User: The target is a VapC-family toxin, of the type II toxin-antitoxin systems, from Cyanophyceae; the sequence may be one domain of it. The binder is a 72-residue minibinder. How does the starting design sit on the target?
Target: MRGLDTNVLARYLVQDDPVQGERASQLIEEMAASGTACFINNIVLCELVWVLKSAYAYKKEDIISILDRLLNSSQFEFESKEAAKWALEEYQKSKADFSDCLLAKHNQNQGCSETISFDKGVRRVEGFRVL
Starting binder: SALRERARRLEREMARLDREIDRLEREYARAEGEEAAAIARELRKVFLQYFAVASQYFSTRRQLEALEAALQ

Expert: Structures and outcomes here are computed, not measured: each reported effect rests on how a structure prediction model scores the interface. In the model, two binder helices lie across target helices and the loops beside them. On helix 1, D18 and D22 form salt bridges with the target's R69, I21 packs against that same residue, and E25 hydrogen-bonds to S74, which Y28 also touches. Helix 2 does more. L43, R44 and F47 cover the area around the target's Q75; L48 and A52 meet Q15; Y50 lies on R69; F51 fills a pocket edged by Y12, L13, I66 and R69. Further along, S55 reaches V14, F58 packs on Y58, D62 and I66, R61 pairs with D62, R62 bonds to the backbone of Y56, and E65 pairs with K59. This design is the first reference.

User: Round one takes F58 on helix 2. Is F58I expected to increase the affinity of the binder for the target?

Expert: No; a large decrease is expected. F58 packs its ring on the target's Y58, D62 and I66. I58 still touches Y58 and D62 but loses I66, and nearby R44 loses its hydrogen bond to Q75. Isoleucine is just as greasy but smaller and not aromatic, so the site probably needs the ring's breadth. The reference stays as it is.

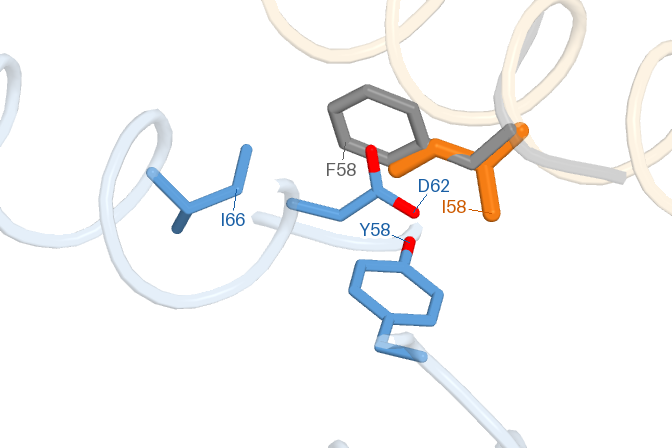
Close-up of F58I, with the old side chain in gray, the new one in orange and target residues Y58, D62 and I66 in blue. In every panel, a dashed line is a polar contact in that particular model; the text follows the consensus of the predictions, so the two can differ.

User: Next is R61, a helix 2 residue facing an acidic patch. Does R61M leave binding intact?

Expert: No, it is predicted to impair binding badly. R61 forms a salt bridge with the target's D62. Methionine has no charge to offer in return, and the model places M61 in no contact it is sure of. Loss of the charge pairing is the likely reason. R61 stays in the reference.

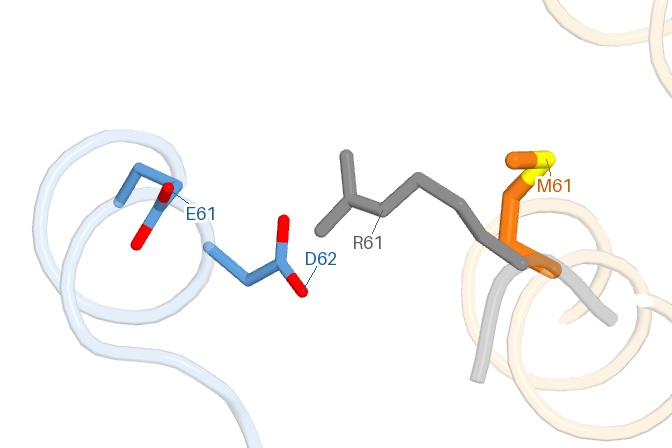
Close-up of R61M beside target residues E61 and D62.

User: Back to position 58, now with a long, charged side chain. How does F58K look for binding?

Expert: Poor; binding is predicted to deteriorate sharply. The ring's packing on Y58, D62 and I66 goes, and no reliable contact for K58 replaces it. Lysine could in principle pair with an acid such as D62, but the model shows no dependable sign of that. With F58I, this suggests that neither a smaller greasy side chain nor a charged one can stand in for the aromatic ring. F58 is kept.

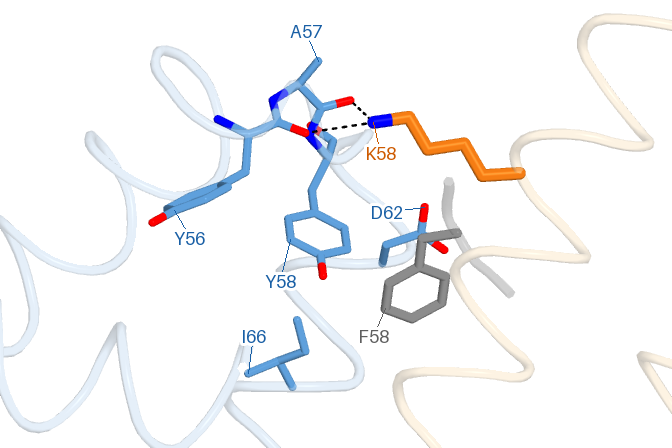
Close-up of F58K with target residues Y56, A57, Y58, D62 and I66.

User: Position 55 is one turn before F58 on helix 2, and holds a small serine. Does S55Y reduce the binder's affinity for the target?

Expert: No, affinity is predicted to hold steady. S55 packs on the target's V14 and hydrogen-bonds to its backbone. Y55 gives up that bond but keeps the packing and adds contact with D16 and Y58, while R62 gains a bond to the backbone of A57. Losses and gains may roughly cancel. A tie does not replace the reference, so S55 remains.

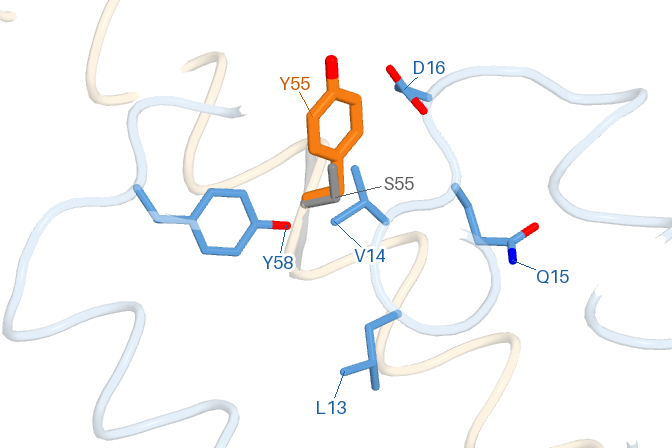
Close-up of S55Y with target residues L13, V14, Q15, D16 and Y58.

User: Y50 sits mid-helix 2, against the target's R69. Tag the Y50K variant with one of: better, worse, tie.

Expert: Worse, and by a large predicted margin. Y50 lays its ring on R69. K50 has no clearly modelled contact there, and it brings a positive charge towards a residue that is already positive. Lost packing and charge repulsion both fit the result. Y50 stays.

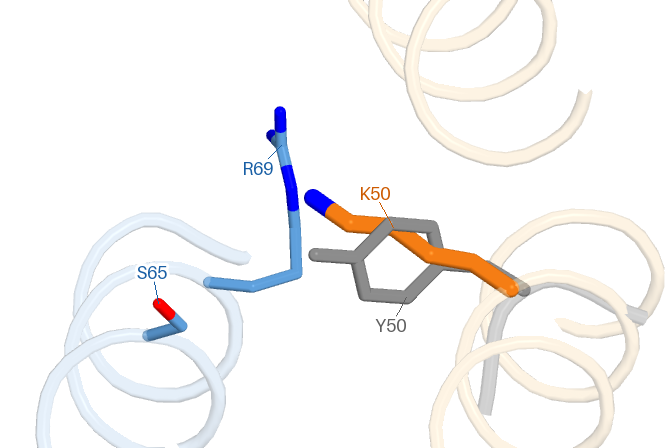
Close-up of Y50K, laid onto the earlier design's pose, with target residues S65 and R69.

User: Position 55 again, with a smaller ring that is also polar. Is S55H expected to increase the affinity of the binder for the target?

Expert: Yes, a plain increase is expected. H55 still packs on V14. The serine's hydrogen bond to the V14 backbone is gone, and a new one to the side chain of the target's Y58 takes its place. Histidine is larger than serine and can still hydrogen-bond, which may be why it suits this spot. S55H is carried forward, and the reference now has H55.

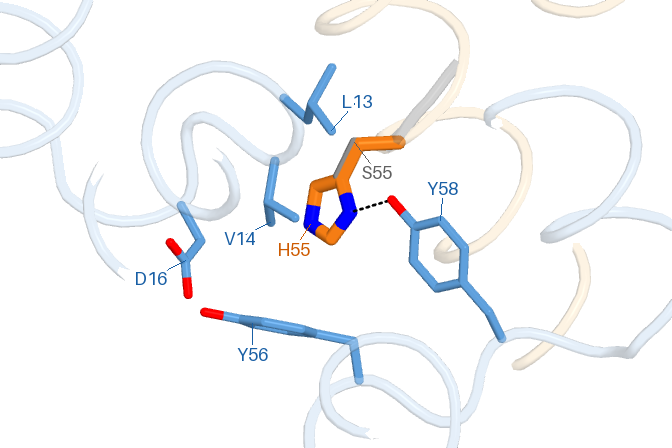
Close-up of S55H with target residues L13, V14, D16, Y56 and Y58.

User: On that new reference, F47 of helix 2 packs on the target's R69, S73 and Q75. Does F47L leave binding intact?

Expert: Yes, and it is predicted to improve it plainly. L47 keeps R69 and Q75 but lets go of S73, and neighbouring L48 loses its touch on S25. On contacts alone this looks like a loss, so they don't explain the gain. They show only that a smaller greasy side chain can hold the main packing here. F47L is carried forward, and the reference now has H55 and L47.

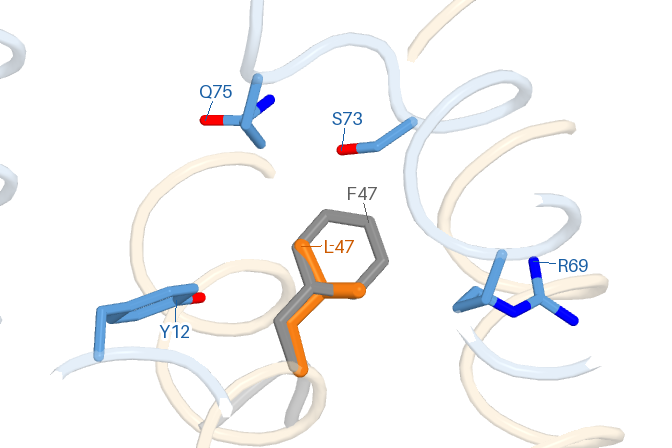
Close-up of F47L with target residues Y12, R69, S73 and Q75.

User: A40 lies near the start of helix 2, only grazing the target's Q75. How does A40T look for binding?

Expert: Poor; binding is predicted to deteriorate. T40 grazes Q75 much as alanine does, so the visible change is next door. R44 loses its salt bridge with the target's E29 and its bond and packing with Q75, keeping only looser contact with E29. L48 regains S25. The bulkier threonine may disturb R44, though the model cannot prove that link. A40 stays.

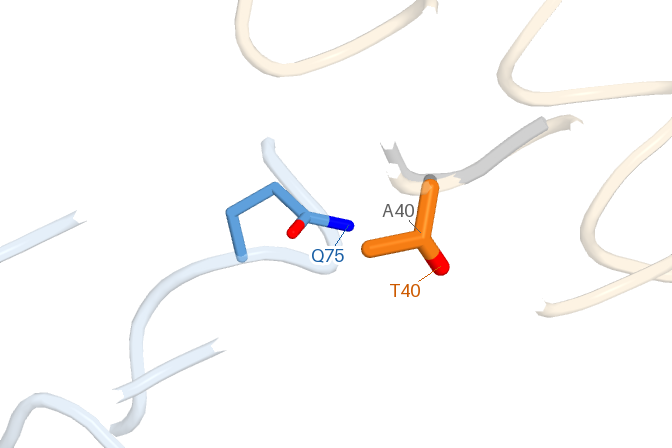
Close-up of A40T with target residue Q75.

User: Back to position 50, this time removing only the tyrosine's hydroxyl. Does Y50F reduce the binder's affinity for the target?

Expert: No, affinity is predicted to hold steady. F50 packs on R69 just as Y50 does. The hydroxyl seems to add little, which fits a position where the ring does the work. The reference keeps Y50.

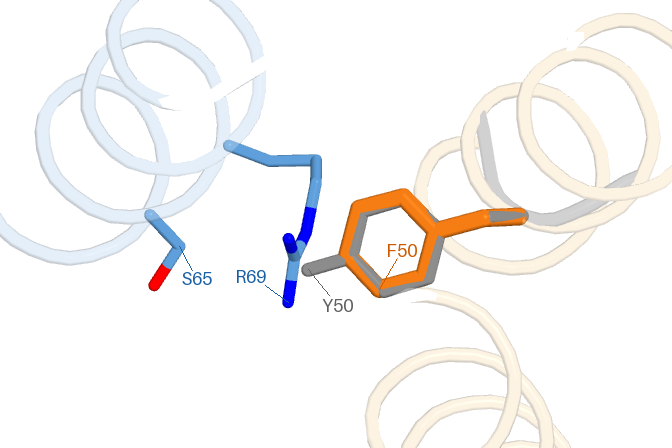
Close-up of Y50F with target residues S65 and R69.

User: L43 packs on the target's Q75, which is itself polar. Tag the L43Q variant with one of: better, worse, tie.

Expert: Worse, again by a large predicted margin. Q43 gains hydrogen bonds to S74 and Q75, yet L43's greasy packing is lost, and so is E25's packing on S74 from helix 1. R44 picks up some contact with E29. The new polar bonds evidently don't make up for the loss, perhaps because this spot favors a nonpolar side chain. L43 stays.

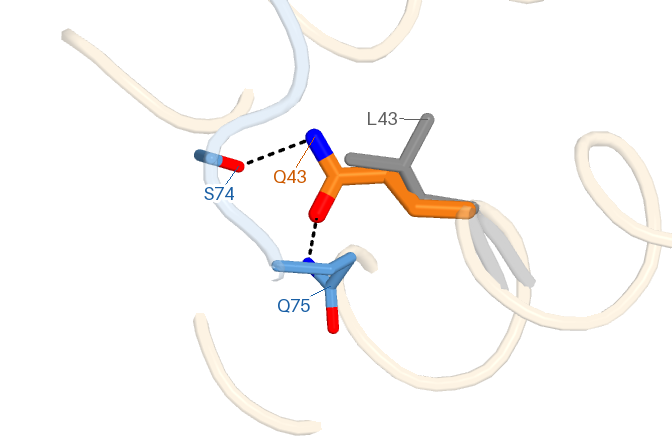
Close-up of L43Q with target residues S74 and Q75.

User: One more at position 50, greasy but without a ring. Is Y50L expected to increase the affinity of the binder for the target?

Expert: No; a decrease is expected, plain but smaller than for Y50K. L50 still packs on R69, so the contact list looks unchanged. Since phenylalanine holds level here and leucine does not, the flat aromatic ring itself probably matters against the arginine. Y50 stays.

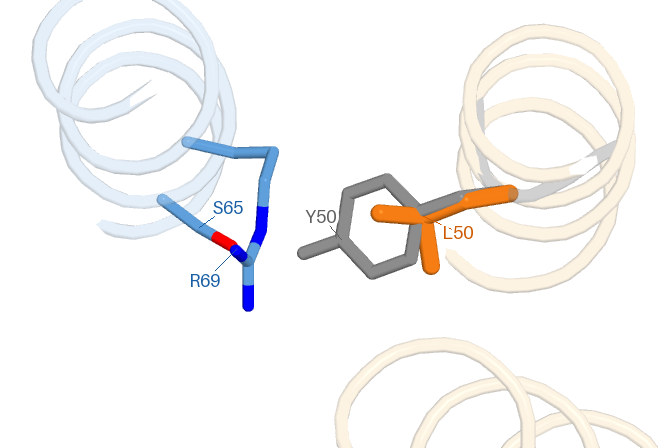
Close-up of Y50L with target residues S65 and R69.

User: A52 rests on the target's Q15. Does A52K leave binding intact?

Expert: Yes, it is predicted to be essentially untouched. K52 still packs on Q15, and L48 gains contact with S25. The position seems to tolerate a long, charged side chain without profiting from it. The reference keeps A52.

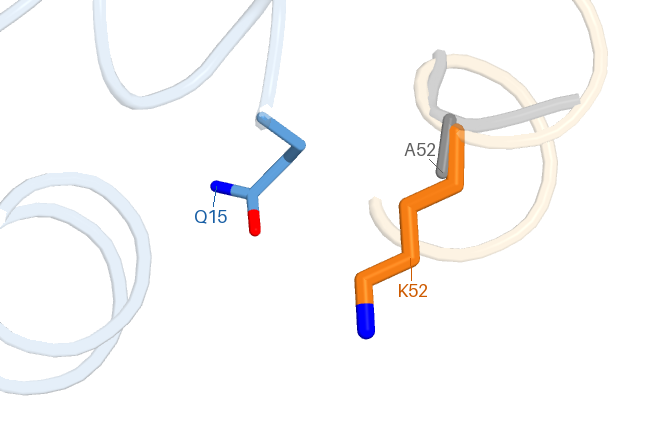
Close-up of A52K with target residue Q15.

User: On helix 1, D22 forms a salt bridge with R69. How does D22N look for binding?

Expert: Unremarkable, with binding predicted to be unchanged. N22 swaps the salt bridge for a hydrogen bond to the same R69. D18 also pairs with that arginine in the reference, which may be why losing one charge costs so little. D22 stays.

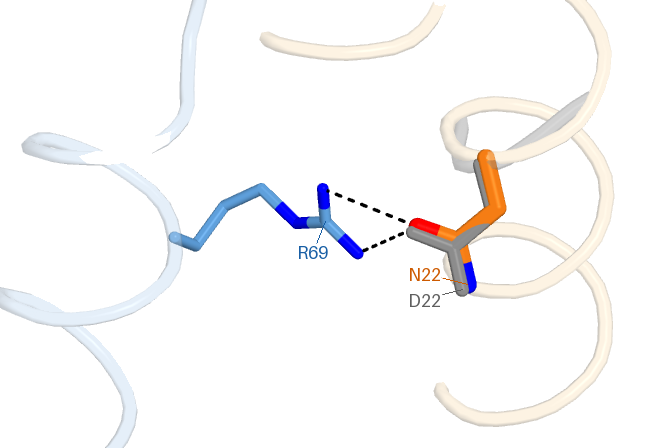
Close-up of D22N with target residue R69.

User: Near the end of helix 2, E65 pairs with the target's K59. Does E65S reduce the binder's affinity for the target?

Expert: No, affinity is predicted to hold steady, even though the salt bridge disappears and S65 finds no lasting contact of its own. That pairing apparently contributes little, as charge pairs exposed to water often do. The reference keeps E65.

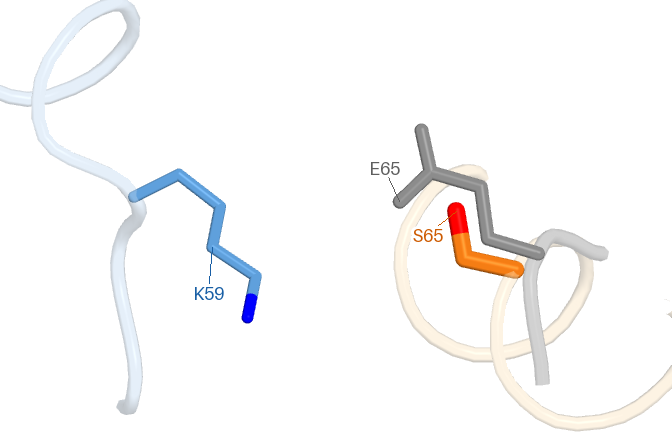
Close-up of E65S with target residue K59.

User: R41 only brushes the target's E29. Tag the R41Q variant with one of: better, worse, tie.

Expert: Tie, as predicted. Q41 brushes E29 in the same slight way, so dropping the positive charge removes little that was in use. R41 stays.

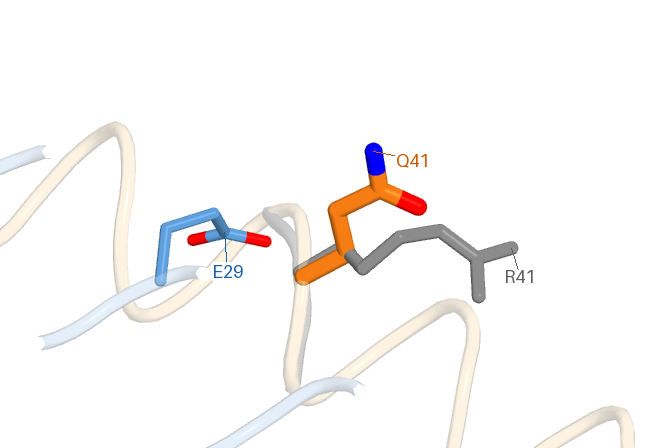
Close-up of R41Q with target residue E29.

User: Position 40 once more, with a large aromatic side chain. Is A40Y expected to increase the affinity of the binder for the target?

Expert: No; a large decrease is expected. Y40 does gain packing on the target's A32 and Q75, but its neighbours pay: L43 loses Q75, E25 loses its packing on S74, and R44 exchanges its salt bridge with E29 for a bond to that residue's backbone. Tyrosine is probably too big for this spot. A40 stays.

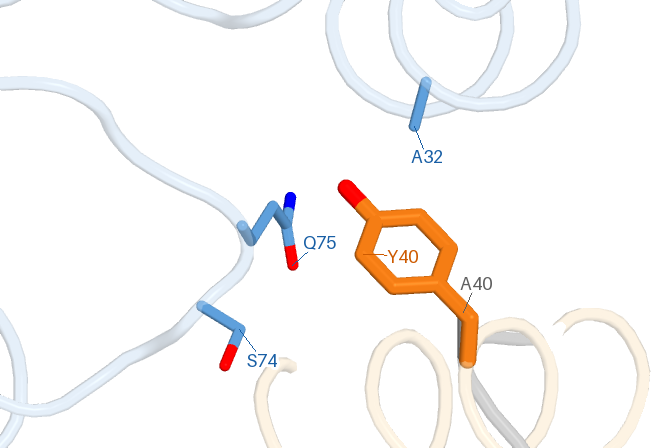
Close-up of A40Y with target residues A32, S74 and Q75.

User: Which design is best overall, then?

Expert: It is the reference carrying S55H and F47L, predicted to be far better than the start.
Final binder: SALRERARRLEREMARLDREIDRLEREYARAEGEEAAAIARELRKVLLQYFAVAHQYFSTRRQLEALEAALQ

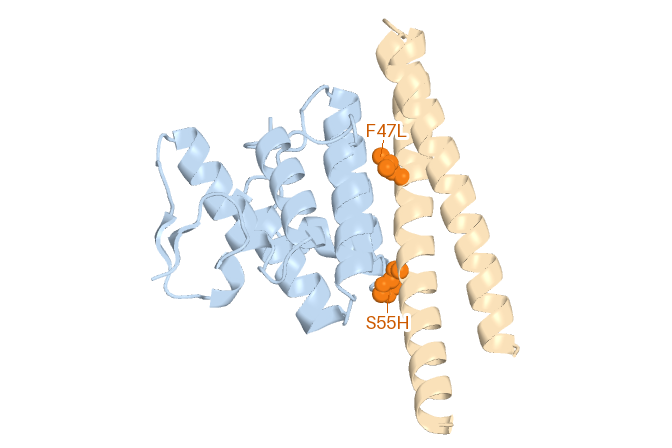
The whole final complex, target in pale blue and binder in pale orange, with the side chains that differ from the start as orange spheres.

User: What does this target want from a binder?

Expert: The predictions favor a greasy and aromatic core on helix 2, framed by selected charges. Position 58 wants phenylalanine over the target's Y58, D62 and I66; isoleucine and lysine both fail badly. Position 50 wants an aromatic ring on R69, with or without a hydroxyl; avoid leucine and, above all, lysine. Position 43 favors leucine over glutamine, even when glutamine gains hydrogen bonds. At 47, leucine beats phenylalanine, for reasons the contacts leave open. Position 55 favors histidine, which reaches Y58 while resting on V14; tyrosine only matches serine there.

Among the charges, R61 matters most of those tested, facing the target's acidic E61 and D62; avoid a neutral methionine there. D22 can become asparagine, and E65 and R41 can lose their charge at little predicted cost. Position 52 accepts alanine or lysine. Keep position 40 small, since both larger side chains tried there weaken predicted binding and disturb R44's contacts. F51, in its pocket, was never varied, so its importance is only suggested by its many contacts. Whether any of these designs really binds is still unknown.